Predicted binding of minibinder mutants to a putative ATP/GTP binding protein from Streptomyces viridochromogenes

The target is a putative ATP/GTP binding protein from Streptomyces viridochromogenes; the sequence shown may be one domain of it.

Target sequence: MCCAGSPPTRWHAAPDTHGGPVTRVGSGTVNDPSAKTSHEVDVAAHGEDGDGREALLGIGEAKWNDVMGAGHLERLRRIRTLLTTRGTATEATRPHCFSGAGFTDELHHLARNDPAIQLIDLTRLCHGE

Starting binder, the first parent: DIQSLFAQAALLYIAYLFYTSETQEILRKFAKKIAEFLKNGEKDEKEMEKIFDEFFRELKKVQ

The two are predicted to dock like this:
Amino acid sequence: MCCAGSPPTRWHAAPDTHGGPVTRVGSGTVNDPSAKTSHEVDVAAHGEDGDGREALLGIGEAKWNDVMGAGHLERLRRIRTLLTTRGTATEATRPHCFSGAGFTDELHHLARNDPAIQLIDLTRLCHGE
Amino acid sequence: DIQSLFAQAALLYIAYLFYTSETQEILRKFAKKIAEFLKNGEKDEKEMEKIFDEFFRELKKVQ
């Protein structure tokens, strides 16, 4: 199915905004030996960079009932760093925060100052903004 | 549970298939049901699970 028109439906996560199409999505766990814990990654989106090499385009955490804040973002940044040290190409990796309950004012402020940070509430999830 | 289903919906938001008009119609139906559920205070997790199950069933048909 080709998106021929200009529907509101690009979800703003369209391939052009990530430097290429998303080719694979999944979830997983990333160990953090220095913190003696592991991190669940609810969303990992893989695609191709401009050179055709596999790249991690996004990582995300989803919370249905929790208001997400700066701590959740810092956890995603920690996960990105751990993946970098394991050899994953993370230069284009955008952190995504999905919440059914919203985001703190601090997190909104951080996202306003860093366009790589994606905050997706239920409205955005369902309408692609 | 609802948290697990919400995480799956987030995963699909990232997936390329959200760019098709069929996917968007399914998402609009899902959003409407979720919005109505939220107006009622999220009191019935079984109903919420049914909403998510229908959503994923519809998405699977267009993959």

Every structure and every statement about binding here comes from computation, not from experiment.

1. The first mutant carries Y19A+Q24S, one replacement in the loop after helix 1 and one in helix 2 of the binder. The pair is predicted to be neutral, and the parent stays as it is. Neither parent nor mutant gives a dependable model of the complex, so there are no contacts from which to explain the result.

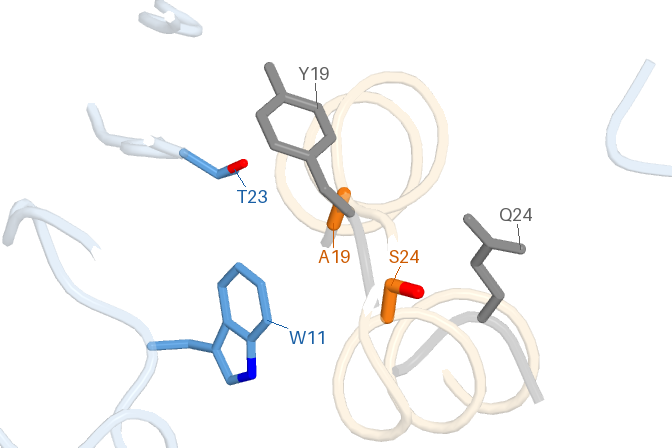
Close-up of Y19A+Q24S, with the old side chains gray, the new ones orange, and target residues W11 and T23 blue. Throughout, dashed lines are the polar contacts of just the one model drawn; the discussion ignores those that don't recur across predictions.

2. L11K+I14V changes two helix 1 positions. This mutant is predicted to bind better than the parent and replaces it. The parent has no reliable contacts to compare, but in the mutant K11 lies against target V25, G26 and V43, while V14 sits among H18, V25, V43 and A45. A small apolar side chain probably suits the valine-rich patch around position 14, though the two replacements are not separated.

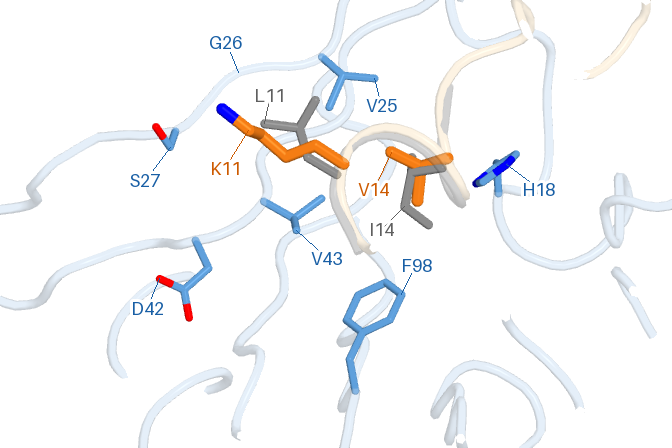
Close-up of L11K+I14V with target residues H18, V25, G26, S27, D42, V43 and F98.

3. V14I+Q24E returns isoleucine to position 14 and puts an acid in helix 2. No real change in affinity is expected, so the parent is kept. I14 still covers H18, V25 and V43, giving up A45 but reaching H96 and F98. Q24 only grazes target R10, and E24 makes no lasting contact, so the acid does not pair with that arginine. The similar size and polarity of valine and isoleucine may explain the small effect.

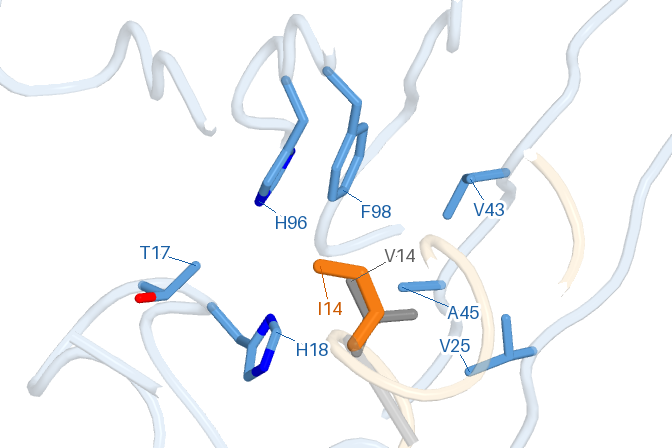
Close-up of V14I with target residues T17, H18, V25, V43, A45, H96 and F98.

4. A7K+T23E places a lysine in helix 1 and a glutamate in helix 2. The mutant is predicted to boost binding by a large margin and becomes the parent. A7 makes only slight contact with D42 and A62; K7 forms salt bridges with E40 and D42. Position 23 touches nothing steadily before or after. The pose also shifts, and the backbone of A9 gains a hydrogen bond to W11. Opposite charges at position 7 are a likely contributor, but the pair is not tested apart.

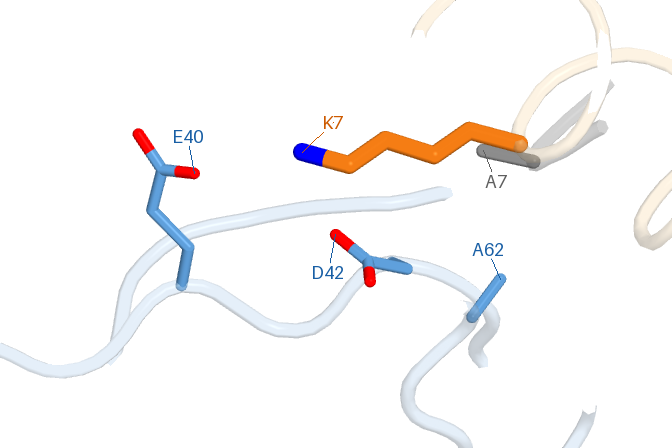
Close-up of A7K with target residues E40, D42 and A62.

5. I2V+A9N alters two helix 1 residues. It is predicted to be strongly deleterious, and the parent stands. In the parent, I2 rests on target W64, while A9 packs against W11 and hydrogen-bonds to it through its backbone. The mutant has no trustworthy pose, so neither contact can be traced. Asparagine's larger, polar side chain may fit poorly beside W11, but the smaller V2 could also contribute.

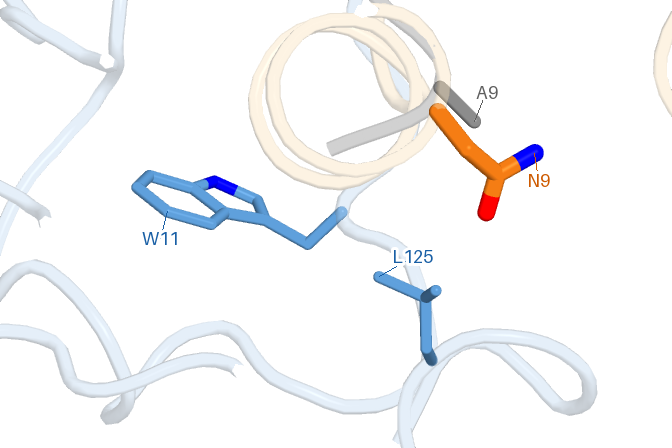
Close-up of A9N with target residues W11 and L125.

6. I2Y+A35V enlarges one side chain in helix 1 and one in helix 2. Binding is predicted to be severely impaired, and the parent is retained. Y2 still lies on W64, but position 35 moves from C126 to H127. Elsewhere, A9 loses its contacts with W11, and the backbone pairing between binder Y13 and target A13 disappears. The added bulk may disturb the fit, though which replacement is responsible remains unclear.

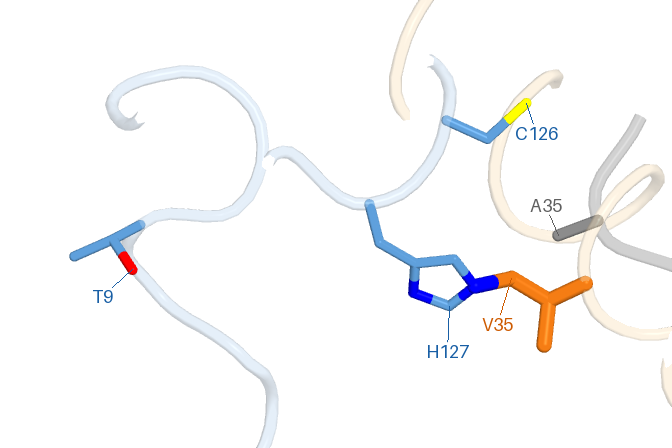
Close-up of A35V with target residues T9, C126 and H127.

7. V14A+Y16M trims one helix 1 side chain and removes the aromatic ring of another. The mutant is predicted to bind worse, leaving the parent in place. V14 packs on H18, V22 and V25; A14 packs only on V25, although its backbone hydrogen-bonds to H18. Y16 lies on H12, whereas M16 makes only passing contact with W11, H12 and A14. The pose shifts, and K7 loses its salt bridge with E40. Less apolar surface at position 14 may be one cause.

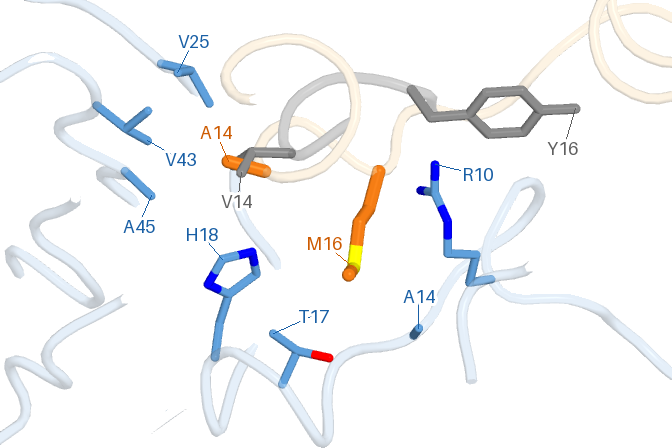
Close-up of V14A+Y16M with target residues R10, A14, T17, H18, V25, V43 and A45.

8. A15V+A31S changes helix 1 and helix 2. It is expected to reduce affinity, so the parent remains. V15 keeps the contact that A15 has with V25. A31 touches T9, R10, W11 and C126; S31 keeps only C126, adding a side-chain hydrogen bond to its backbone. K7 also loses E40, and A9 loses its hydrogen bond to W11. The polar serine may suit this largely apolar contact less well, but A15V is not excluded as a cause.

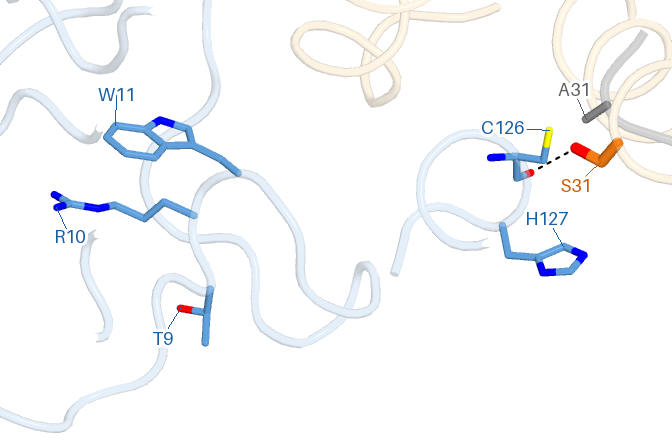
Close-up of A31S with target residues T9, R10, W11, C126 and H127.

9. Q3E+V14I combines a new acid with the valine-to-isoleucine replacement, both in helix 1. The pair is predicted to diminish binding greatly, and the parent is unchanged. The side chain of Q3 hydrogen-bonds to the backbones of A62 and W64; E3 keeps only W64 and lies against K63. I14 contacts V25 and F98 but leaves H18 and V22. K7 loses its salt bridge with E40 and comes near K63, where like charges may work against binding.

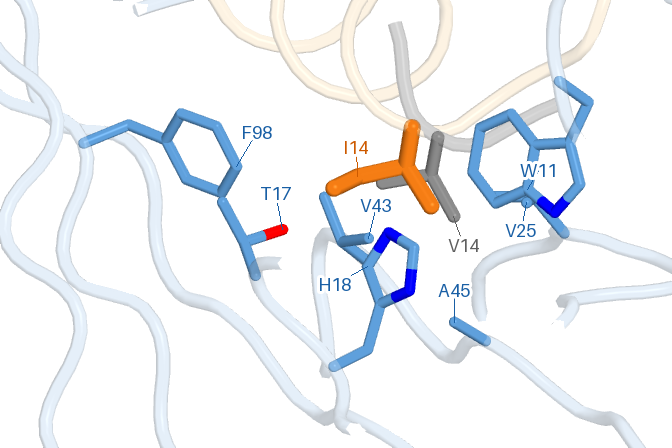
Close-up of V14I with target residues W11, T17, H18, V25, V43, A45 and F98.

10. L12M+A15Y introduces two larger side chains in helix 1. This mutant is predicted to bind worse, and the parent is kept. Both residues gain contact: M12 packs on W11, which L12 merely grazes, and Y15 spreads over V22, T23, R24 and V25, where A15 meets only V25. Yet the pose shifts, and the backbone hydrogen bonds from A9 to W11 and between Y13 and target A13 are lost. Tyrosine's bulk may force that movement.

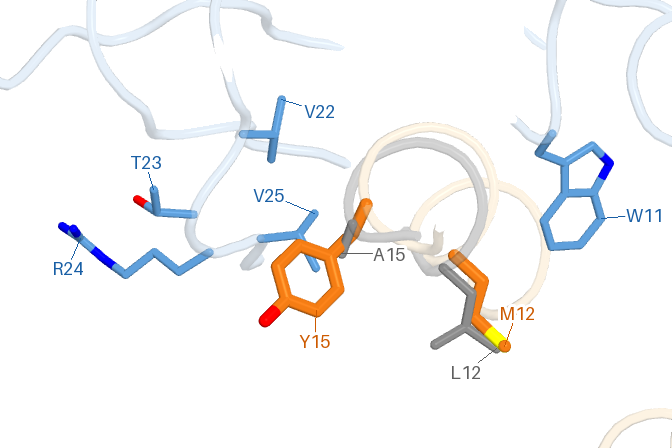
Close-up of L12M+A15Y with target residues W11, V22, T23, R24 and V25.

11. V14I+F18L exchanges two apolar side chains of helix 1. It is predicted to improve binding, and the mutant becomes the parent. I14 keeps H18, V22 and V25 and adds F98. L18 holds T23 but gives up V22 and R24, while K11 gains G26. The extra apolar reach of isoleucine may help, but the gain belongs to the pair, since V14I beside other replacements gives different outcomes.

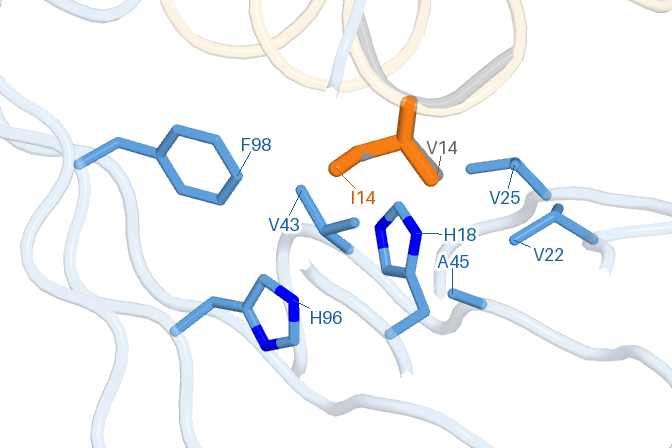
Close-up of V14I with target residues H18, V22, V25, V43, A45, H96 and F98.

12. Y16R+L38M alters helix 1 and helix 2. Its predicted effect is strongly deleterious, and the parent stays. Y16 packs on H12; R16 turns to G128, packing there and hydrogen-bonding to its backbone. M38 keeps L38's contact with L122. Both A9 and Y13 lose their packing on W11. Exchanging an aromatic ring for a charged chain is a plausible cause, though L38M may contribute.

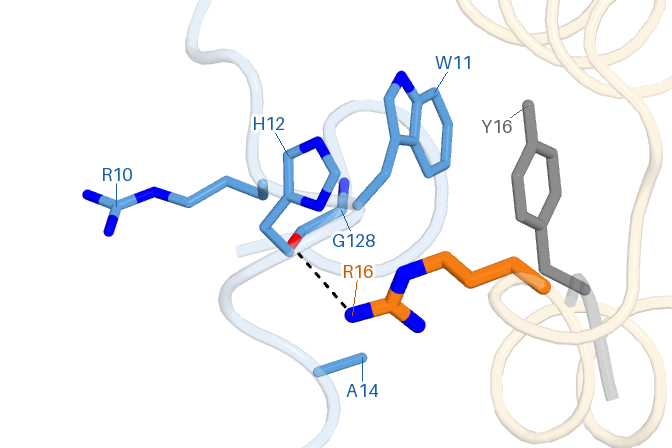
Close-up of Y16R with target residues R10, W11, H12, A14 and G128.

13. A9L+Y19F changes helix 1 and the following loop. Affinity is expected to fall sharply, so the parent is not replaced. A9 packs on W11 and hydrogen-bonds to it through its backbone; L9 contacts L125 instead. Position 19 has no steady contact with either side chain. K11 also loses its hydrogen bond to S27, and F52 leaves W64. Leucine is probably too large for the close approach to W11.

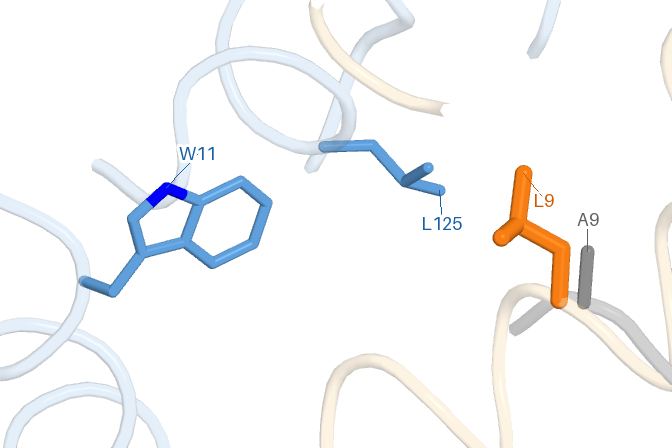
Close-up of A9L with target residues W11 and L125.

14. Y16H+K32N replaces one residue in helix 1 and one in helix 2. The mutant is predicted to impair binding, and the parent stands. H16 still packs on H12 and gains a hydrogen bond to it. K32 brushes T9, while N32 makes no lasting contact. These contacts do not clearly explain the loss; histidine's smaller ring may cover H12 less fully.

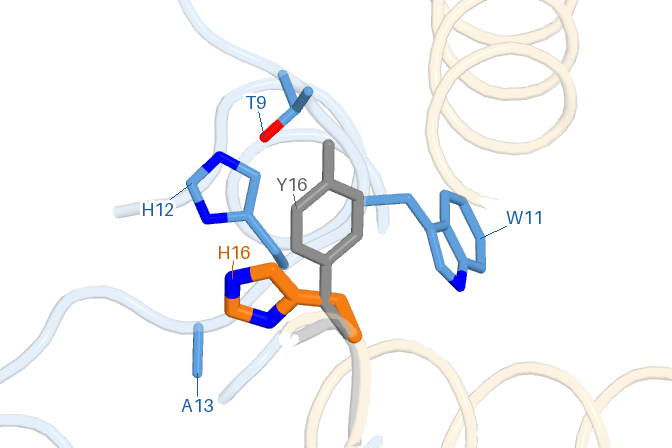
Close-up of Y16H with target residues T9, W11, H12 and A13.

15. I2V+Q8F modifies two helix 1 positions. The predicted result is much weaker binding, and the parent is retained. V2 still packs on W64, but F52, from helix 3, no longer does. Position 8 touches nothing steadily before or after. The shorter valine may support W64 less well, although Q8F cannot be ruled out.

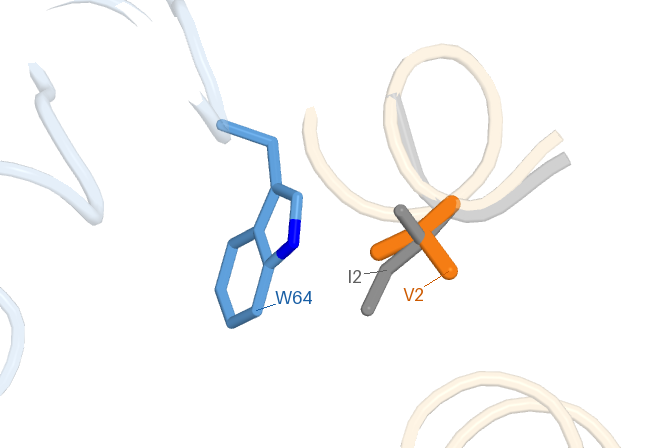
Close-up of I2V with target residue W64.

16. F30Y+A31V changes neighbouring residues in helix 2. It is predicted to be highly deleterious, and the parent is kept. F30 packs on W11, but Y30 has no steady contact. V31 retains T9, W11 and C126 while losing R10, and F52 again leaves W64. The added hydroxyl may make tyrosine less suited to this apolar contact, but the two replacements are not separated.

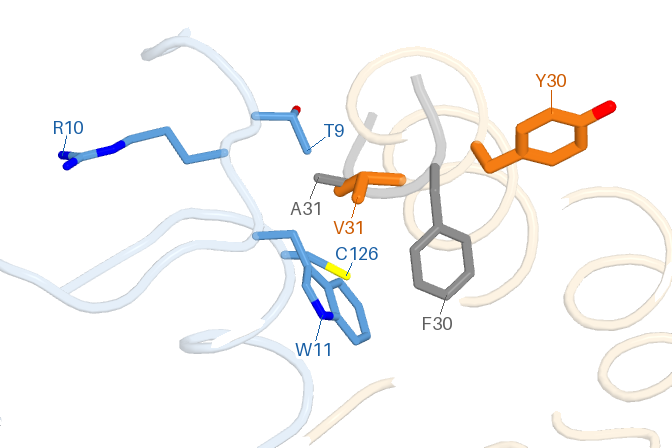
Close-up of F30Y+A31V with target residues T9, R10, W11 and C126.

The best design overall is therefore the mutant from paragraph 11. It differs from the starting binder by A7K+L11K+F18L+T23E, with isoleucine restored at position 14, and is predicted to bind far better.

Final binder: DIQSLFKQAAKLYIAYLLYTSEEQEILRKFAKKIAEFLKNGEKDEKEMEKIFDEFFRELKKVQ

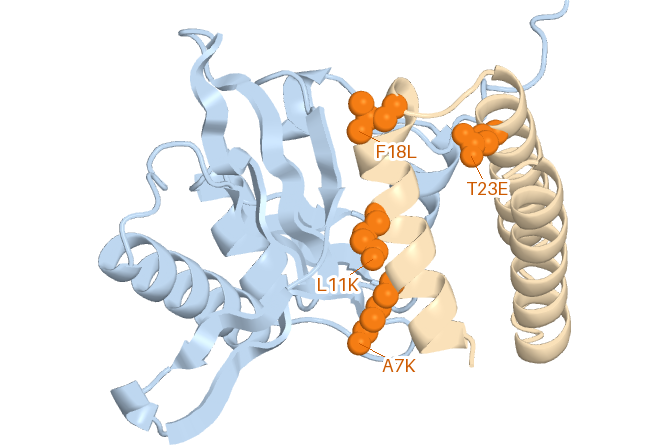
The whole final complex, target pale blue and binder pale orange, with the side chains that differ from the start as orange spheres.

The predictions favor a binder that lays helix 1 along the target and braces it with helix 2. At the centre is target W11, met by A9, Y13, L27, F30, A31 and I34. Position 9 appears to need a small side chain: both larger replacements tried there accompany large predicted losses. Position 31 also seems best left as alanine, and position 30 as phenylalanine, though neither is tested alone.

Position 14 calls for a medium-sized apolar side chain facing H18 and V25. Valine and isoleucine both serve, while alanine appears in a weaker mutant. Position 16 favors tyrosine against H12, since methionine, arginine and histidine all accompany losses. Position 15 favors alanine over valine or tyrosine, and position 2 favors isoleucine on W64 over valine or tyrosine. Each of these comparisons includes a second replacement, so the preferences remain provisional.

Charge appears useful where it has a partner. Lysine at position 7 suits the acidic D42, and lysine at position 11 can hydrogen-bond to S27 while packing on V25 and V43. Glutamine at position 3 seems preferable to glutamate. The predictions advise against adding bulk beside W11, putting polar groups into apolar contacts, or judging a replacement by its new contacts alone: several mutants gain contacts and are still predicted to bind worse.